Engineer: The target is a dehydratase from Pseudonocardiaceae, with this sequence: MSEATLTATRTVTDADIDACAELTGDFGAHHTTGVAEGRMAQGLLTLAATPLLADPGVHLAELSMVFLAPVFAGDTVTSVVEIVGTTKKDDGLVSLAFTLSIASDRGVEVLRGEGTATARAGQLPW

The starting minibinder is: MKRKRRLEIPLSDLFEIPESLPEEVRADIRSGLSYFLPSSLPDSKVAKALRFAFPGISEGAKARRVLKGKTLLIEIED

In silico complex, binder last:
Amino acid sequence: MSEATLTATRTVTDADIDACAELTGDFGAHHTTGVAEGRMAQGLLTLAATPLLADPGVHLAELSMVFLAPVFAGDTVTSVVEIVGTTKKDDGLVSLAFTLSIASDRGVEVLRGEGTATARAGQLPW
Amino acid sequence: MKRKRRLEIPLSDLFEIPESLPEEVRADIRSGLSYFLPSSLPDSKVAKALRFAFPGISEGAKARRVLKGKTLLIEIED
């Protein structure tokens, strides 16, 4: 039984891809001109706004992830983070074990991962 | 004491590349090194780029990238 499940949904836009390109210098043709399916999002952009990880009070310790399918401009992605373990640490901190899955409205999983993070126990939303 | 963080991205099976894509695009995706963060991004800017997805990384953080076999390892220290 998971201890908590966090979900967020967002639509990836041309503007998001442009901003990520400027930030990283990633101007590959598949991100700019695009392919038959449209402009492909950078892998970093696909991961943005992931619950838990996007909280500035949450400190990632480890993350292992695989990219399973591309995301294109106009796609809507849903990220799901499951908290699968919580361990008390010193100083009011907790260590969180989590899994991550991101799926698109094209009906495919685009990213899967797992990891650990730390946060203050009183700052958790659950 | 400084915090260390680690991201691991296996590159060997990034994703199945659609055959409809032009060969130069398929070759670029197949490399895997540029999909998450481009190889041309200097290490001095990696932590700033990562804060796009991980705002818990401090502004003063330092990061480095190491390719170990077919796994991209990114270590972050703040």
């Amino acid at each position: 039984m998971s201890e908590a499940t966090l979900t967020a949904t967002r639509t990836v836009t041309d503007a998001d891809i442009d901003a990520c390109a400027e930030l990283t210098g990633d101007f590959g043709a598949h991100h700019t001109t695009g392919v038959a399916e449209g402009r492909m999002a950078q892998g970093l952009l696909t991961l943005a706004a992931t619950p838990l990880l996007a909280d500035p009070g949450v400190h990632l310790a480890e993350l292992s992830m695989v990219f399973l399918a591309p995301v294109f401009a106009g796609d809507t992605v849903t990220s799901v983070v499951e908290i699968v373990g919580t361990t008390k640490k010193d100083d009011g901190l907790v260590s969180l074990a989590f899994t991550l899955s991101i799926a698109s409205d094209r009906g495919v999983e685009v990213l899967r991962g797992e990891g650990t993070a730390t946060a203050r126990a009183g700052q958790l939303p659950w | 004491m400084k915090r260390k963080r680690r991201l691991e991205i296996p590159l060997s099976d990034l994703f199945e590349i659609p055959e409809s894509l032009p060969e130069e695009v398929r070759a670029d995706i197949r490399s895997g090194l540029s999909y998450f963060l481009p190889s041309s991004l200097p290490d001095s800017k990696v932590a700033k780029a990562l804060r796009f997805a991980f705002p818990g990384i401090s502004e003063g953080a330092k990061a480095r990238r190491v390719l170990k076999g077919k796994t991209l390892l990114i270590e972050i220290e703040d």

Analyst: Every structure, and every gain, loss or tie we discuss, is computed rather than measured.

Engineer: What does the binder mutation K48E do in the first round?

Analyst: It scores about level with the parent, our starting design, which stays. Lys48, in the binder's second helix, rests against target Leu23, while glutamate finds no steady partner. Binder Pro10 also loses contact with target Val66, so neither contact seems essential.

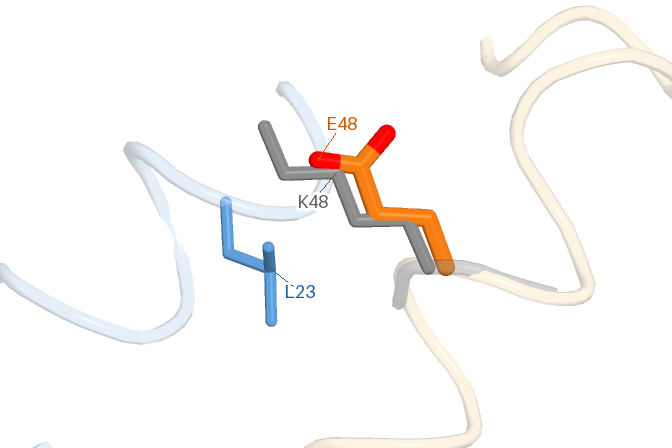
K48E beside target Leu23, with the old side chain in gray, the new in orange and target residues in blue. Dashes in these pictures mark polar contacts in a single prediction; the description keeps to bonds found in a majority of the models.

Engineer: And F52E, in the same helix?

Analyst: Predicted affinity falls sharply, so Phe52 stays. Its ring nestles among target Cys20, Leu23, Leu44, Leu45 and Ala48, and with glutamate the binder cannot be placed reliably. This greasy pocket probably needs hydrophobic bulk and penalizes a buried charge.

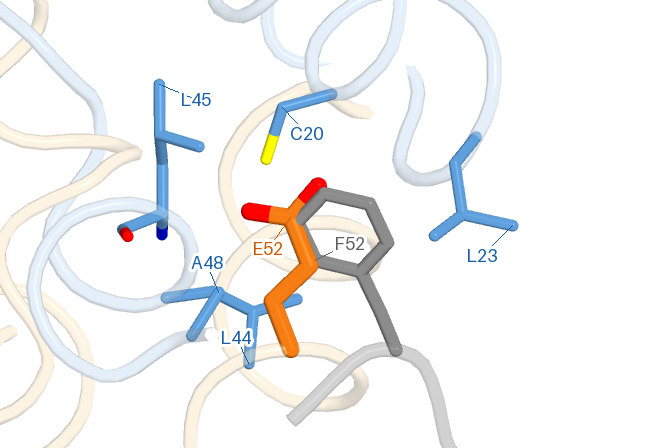
F52E overlaid on the parent's pose, with target Cys20, Leu23, Leu44, Leu45 and Ala48.

Engineer: How does S40T fare?

Analyst: Predicted binding hardly moves, and the parent stays. Serine and threonine both just graze target Gly25 from a loop, so the extra methyl seems to have little to do.

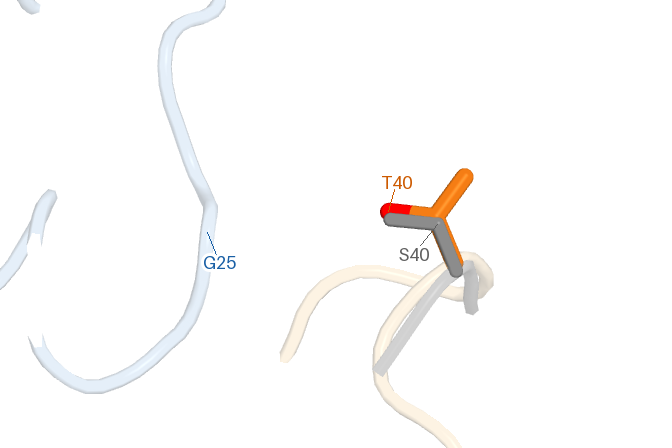
S40T near target Gly25.

Engineer: What about S34D?

Analyst: It ties with the parent and is not kept. Either loop residue only brushes target Asp26, perhaps too lightly for like charges to matter. Binder Leu37 settles against target Thr24 without evident benefit.

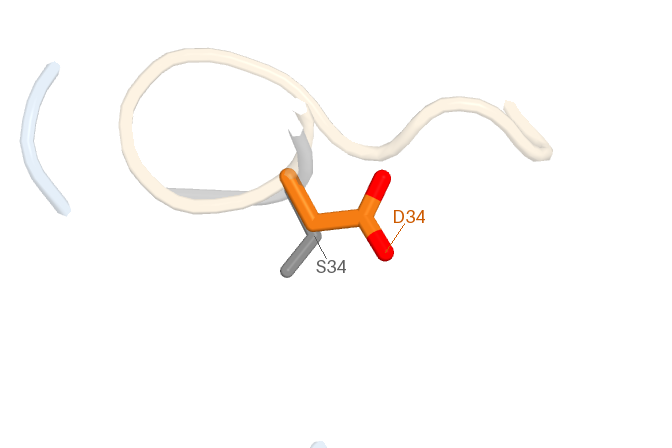
S34D, with no target residue close enough to draw.

Engineer: What happens with Y35W/L37T/P38S?

Analyst: It scores far below the parent and is dropped. In this loop, Tyr35 lies against target Gly43 and Phe67 and makes a backbone hydrogen bond to that glycine. Leu37 skims target Thr24 and Leu44, and Pro38 sits on target Thr24 and Asp26. The variant has no dependable pose. A larger ring or a looser loop could spoil the fit, but the mutations cannot be separated.

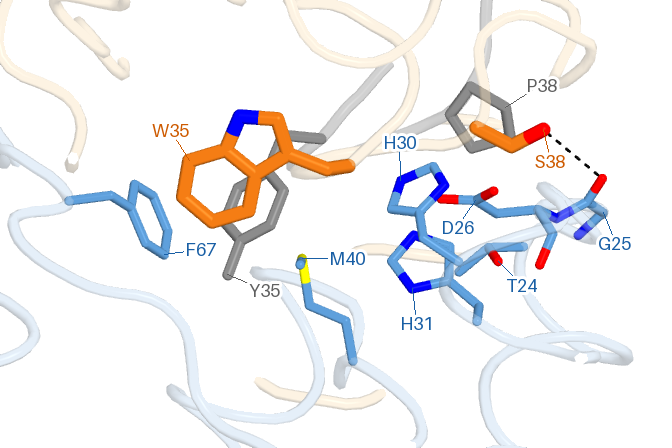
Y35W and P38S, with target residues including Thr24, Asp26, Met40 and Phe67.

Engineer: And R3E/L7G/A53M?

Analyst: This is expected to be a weaker binder, so the parent stands. Glu3 loses arginine's faint contact with target Leu93 and Thr118. Gly7 gives up leucine's packing on target Leu60 and only grazes target Leu68. Met53 reaches target Leu44 and Ala48 as well as Leu47, alanine's partner.

The binder shifts, gaining loop contacts with target Met40, Ala69 and Pro70, but its first strand loses backbone hydrogen bonds to target Ala61 and Leu63. Flexible glycine may loosen that strand, or methionine may push the binder aside.

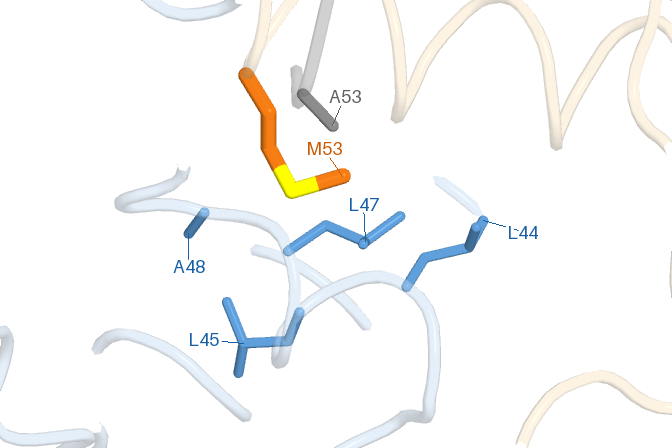
A53M among target Leu44, Leu45, Leu47 and Ala48.

Engineer: What does V25T/L50I/F54N give?

Analyst: It is predicted to diminish binding greatly and is discarded. In the parent, Val25 meets target His30, Leu50 brushes target Leu44, and Phe54 reaches from a loop into target Leu47, Leu53, Leu60 and Leu63. No reliable complex emerges for the variant. Polar asparagine among those leucines is a plausible cause, though the other mutations may contribute.

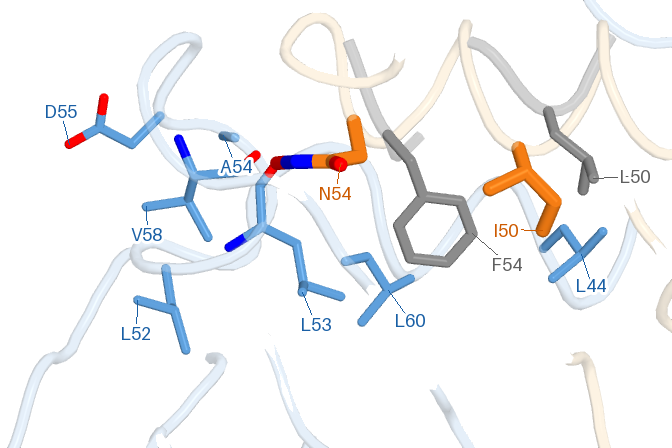
F54N and L50I, with target residues including Leu44, Leu53 and Leu60.

Engineer: How about R3S/D13N/P55L?

Analyst: Predicted affinity falls steeply, and the parent remains. Binder Arg3 and Asp13 barely reach the target, the latter at its Phe67, whereas Pro55 rests on target Ala54 and Pro56. Proline may shape the loop carrying binder Phe54, but the variant's placement is too uncertain to tell.

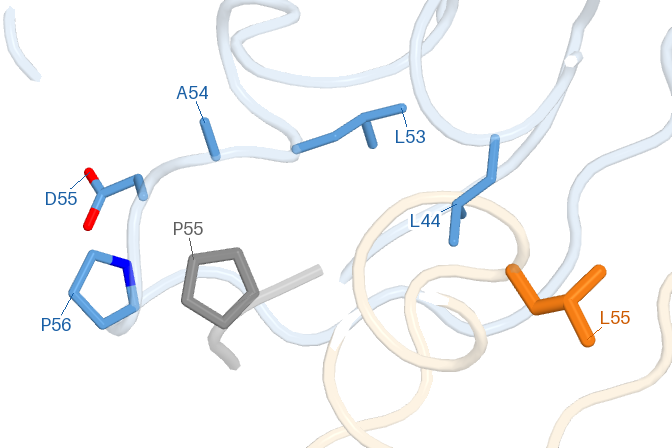
P55L overlaid on the parent's pose, with target residues including Ala54 and Pro56.

Engineer: What about I9V/P10Q/T71I?

Analyst: Predicted affinity rises, and this becomes the parent. In the first strand, Val9 keeps isoleucine's packing on target Met65 and Phe67. Gln10 still touches target Val66 and adds a backbone hydrogen bond to target Met65. Unlike proline, glutamine has a backbone NH, which plausibly improves strand pairing, although this round does not isolate it. Binder position 71 makes no steady contact before or after.

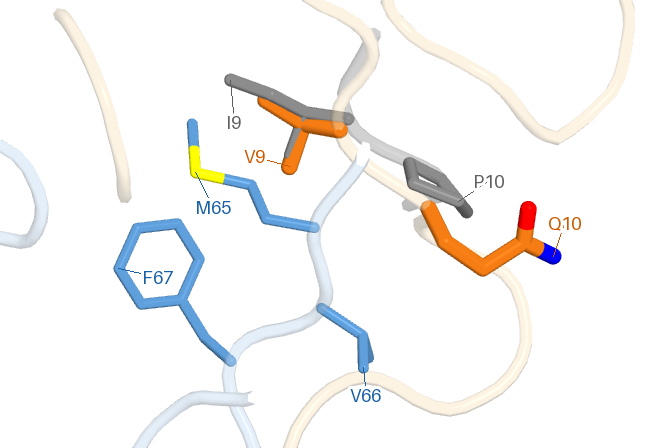
P10Q and I9V alongside target Met65, Val66 and Phe67.

Engineer: And P18A/L50E/P55Q?

Analyst: It scores far below the new parent and is set aside. Pro18 lightly touches target Glu37, Leu50 grazes target Leu44, and Pro55 lies on target Ala54 and Pro56. The variant has no trustworthy pose. Removing loop prolines and charging a hydrophobic helix position might disturb the binder's own shape.

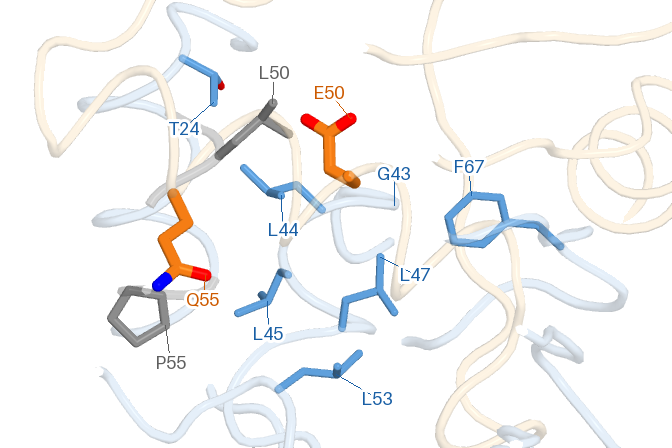
L50E and P55Q overlaid on the parent's pose, with target residues including Leu44, Leu47 and Leu53.

Engineer: What comes of L21V/P38A/P55K?

Analyst: A much weaker binder is expected, so the parent stays. All three original loop residues touch the target: Leu21 at its Val35, Pro38 at its Thr24 and Asp26, and Pro55 at its Ala54 and Pro56. Lost packing or rigidity could be responsible, but there is no credible new pose to inspect.

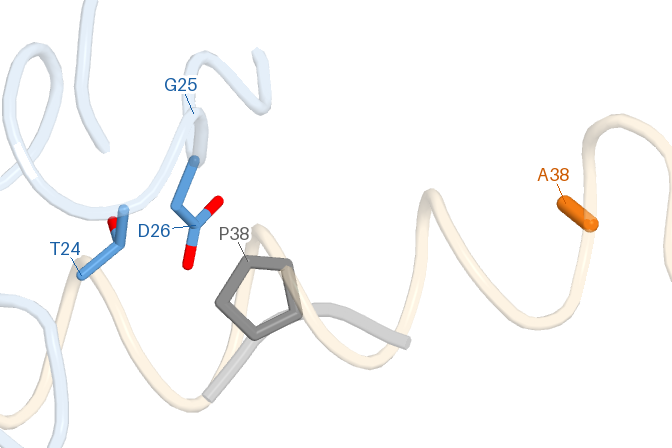
P38A overlaid on the parent's pose, near target Thr24, Gly25 and Asp26.

Engineer: How does L14M do?

Analyst: It is predicted to boost binding and is carried forward. Leucine grazes target Phe67 and methionine grazes target Leu68, which explains little. Nearby, however, binder Gln10 and Ser12 gain backbone hydrogen bonds to target Phe67, and binder Leu11 packs against it, while binder Val25 leaves target His30. This loop mutation probably acts indirectly, letting the strand pairing extend.

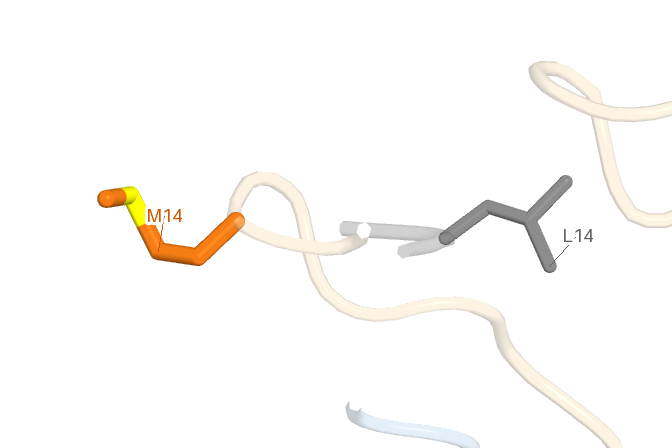
L14M with the old binder overlaid on the new pose and no target residue close enough to draw.

Engineer: And R6F/V9F/P55S?

Analyst: It scores below the parent and is not kept. Phe6 preserves arginine's backbone bonds to target Ala61 and Leu63, and Phe9 still meets target Met65 and Phe67. Ser55 retains proline's packing and adds hydrogen bonds to the backbone of target Leu53 and Ala54. The strand even gains packing, so the contacts do not explain the decline.

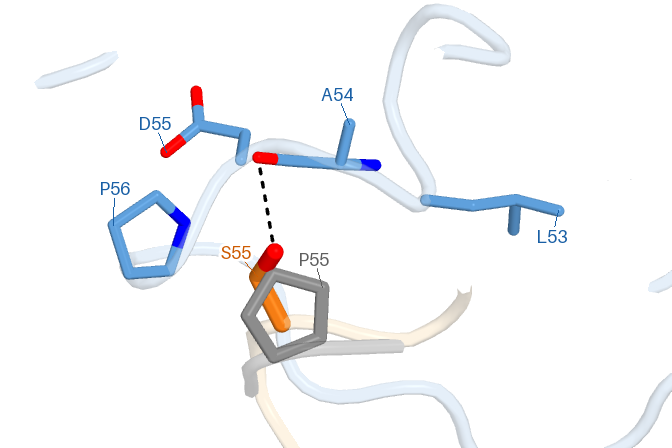
P55S beside target Leu53, Ala54, Asp55 and Pro56.

Engineer: What does A53S change?

Analyst: Predicted affinity holds about steady, and alanine stays. Serine keeps the contact with target Leu47 and hydrogen-bonds to the backbone of target Leu44 and Ala48. Some packing is gained elsewhere, but binder Leu11 leaves target Phe67 and binder Phe54 leaves target Leu47. The gains and losses may cancel.

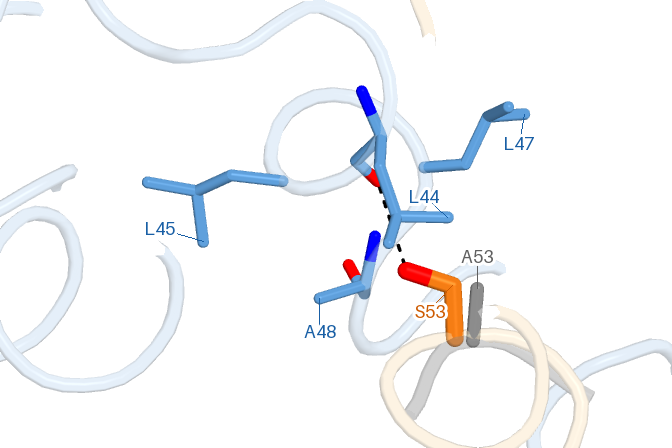
A53S among target Leu44, Leu45, Leu47 and Ala48.

Engineer: What about P38K/A53N/F54E?

Analyst: It is predicted to diminish binding severely, leaving the parent in place. Pro38 normally sits on target Thr24 and Asp26, Ala53 on target Leu47, and Phe54 in the target's leucine cluster. The variant cannot be positioned with confidence. Polar groups probably suit those leucines poorly, though no single mutation can be blamed.

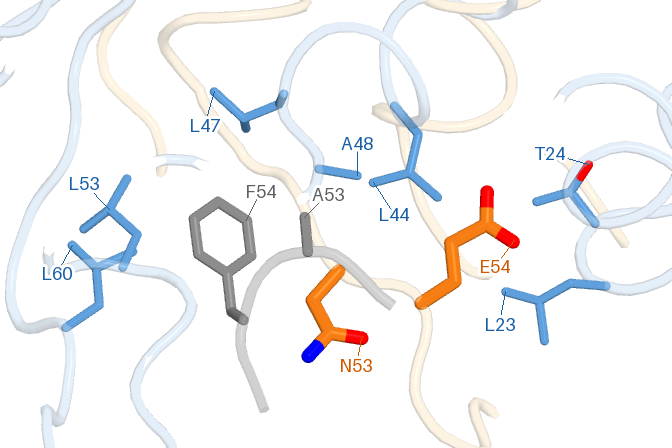
F54E and A53N overlaid on the parent's pose, with target residues including Leu47, Leu53 and Leu60.

Engineer: And R5E/L7E/L11V?

Analyst: Predicted affinity falls a long way, and the variant is dropped. In the parent, Arg5 hydrogen-bonds to the backbone of target Leu60, Leu7 leans on that same residue, and Leu11 meets target Phe67. None of the replacements holds a steady contact. Pairing with target Ala61 and Leu63 disappears, and binder Leu72 now bonds to the backbone of target Met65, suggesting a rearranged strand interface.

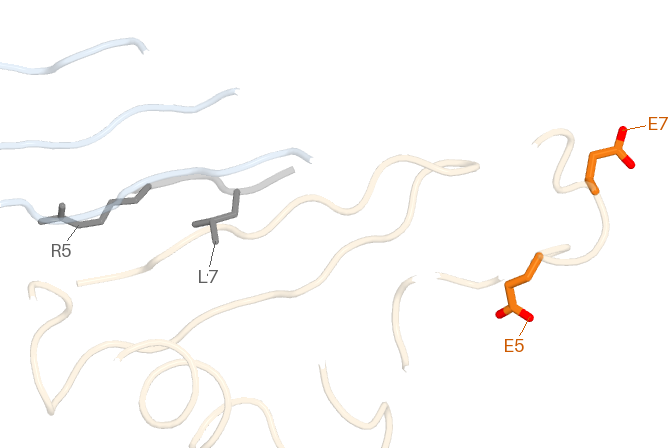
R5E and L7E with the old binder overlaid on the new pose and no target residue close enough to draw.

Engineer: Which design is best overall?

Analyst: The one carrying I9V/P10Q/L14M/T71I, which scores far above the start and has a confidently predicted interface: MKRKRRLEVQLSDMFEIPESLPEEVRADIRSGLSYFLPSSLPDSKVAKALRFAFPGISEGAKARRVLKGKILLIEIED

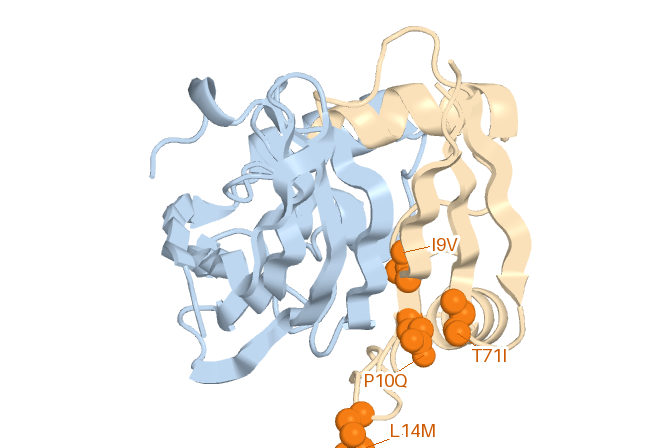
The final complex, with the target pale blue, the binder pale orange and side chains differing from the start as orange spheres.

Engineer: So what does this target want from a binder?

Analyst: The predictions favor backbone pairing from binder Arg6 through Ser12 along target Ala61 to Phe67, uninterrupted by proline, with aliphatic side chains at binder positions 7, 9 and 11 and methionine at 14.

They also favor aromatic anchors. Binder Phe52, in the pocket around target Leu23 and Leu44, has the clearest support. Phe54 in the target's leucine cluster and Tyr35 on target Gly43 are implicated by combined mutations, and binder Phe15 and Phe36, both on target Phe67, by contacts alone. Binder position 53 accepts small alanine or serine, while 34, 40 and 48 tolerate the polar swaps tried.

The predictions argue against a charge at binder position 52 and, less directly, against polar residues at 54, glycine or glutamate at 7, and replacing Pro38 or Pro55. Extra contacts alone do not ensure better predicted binding.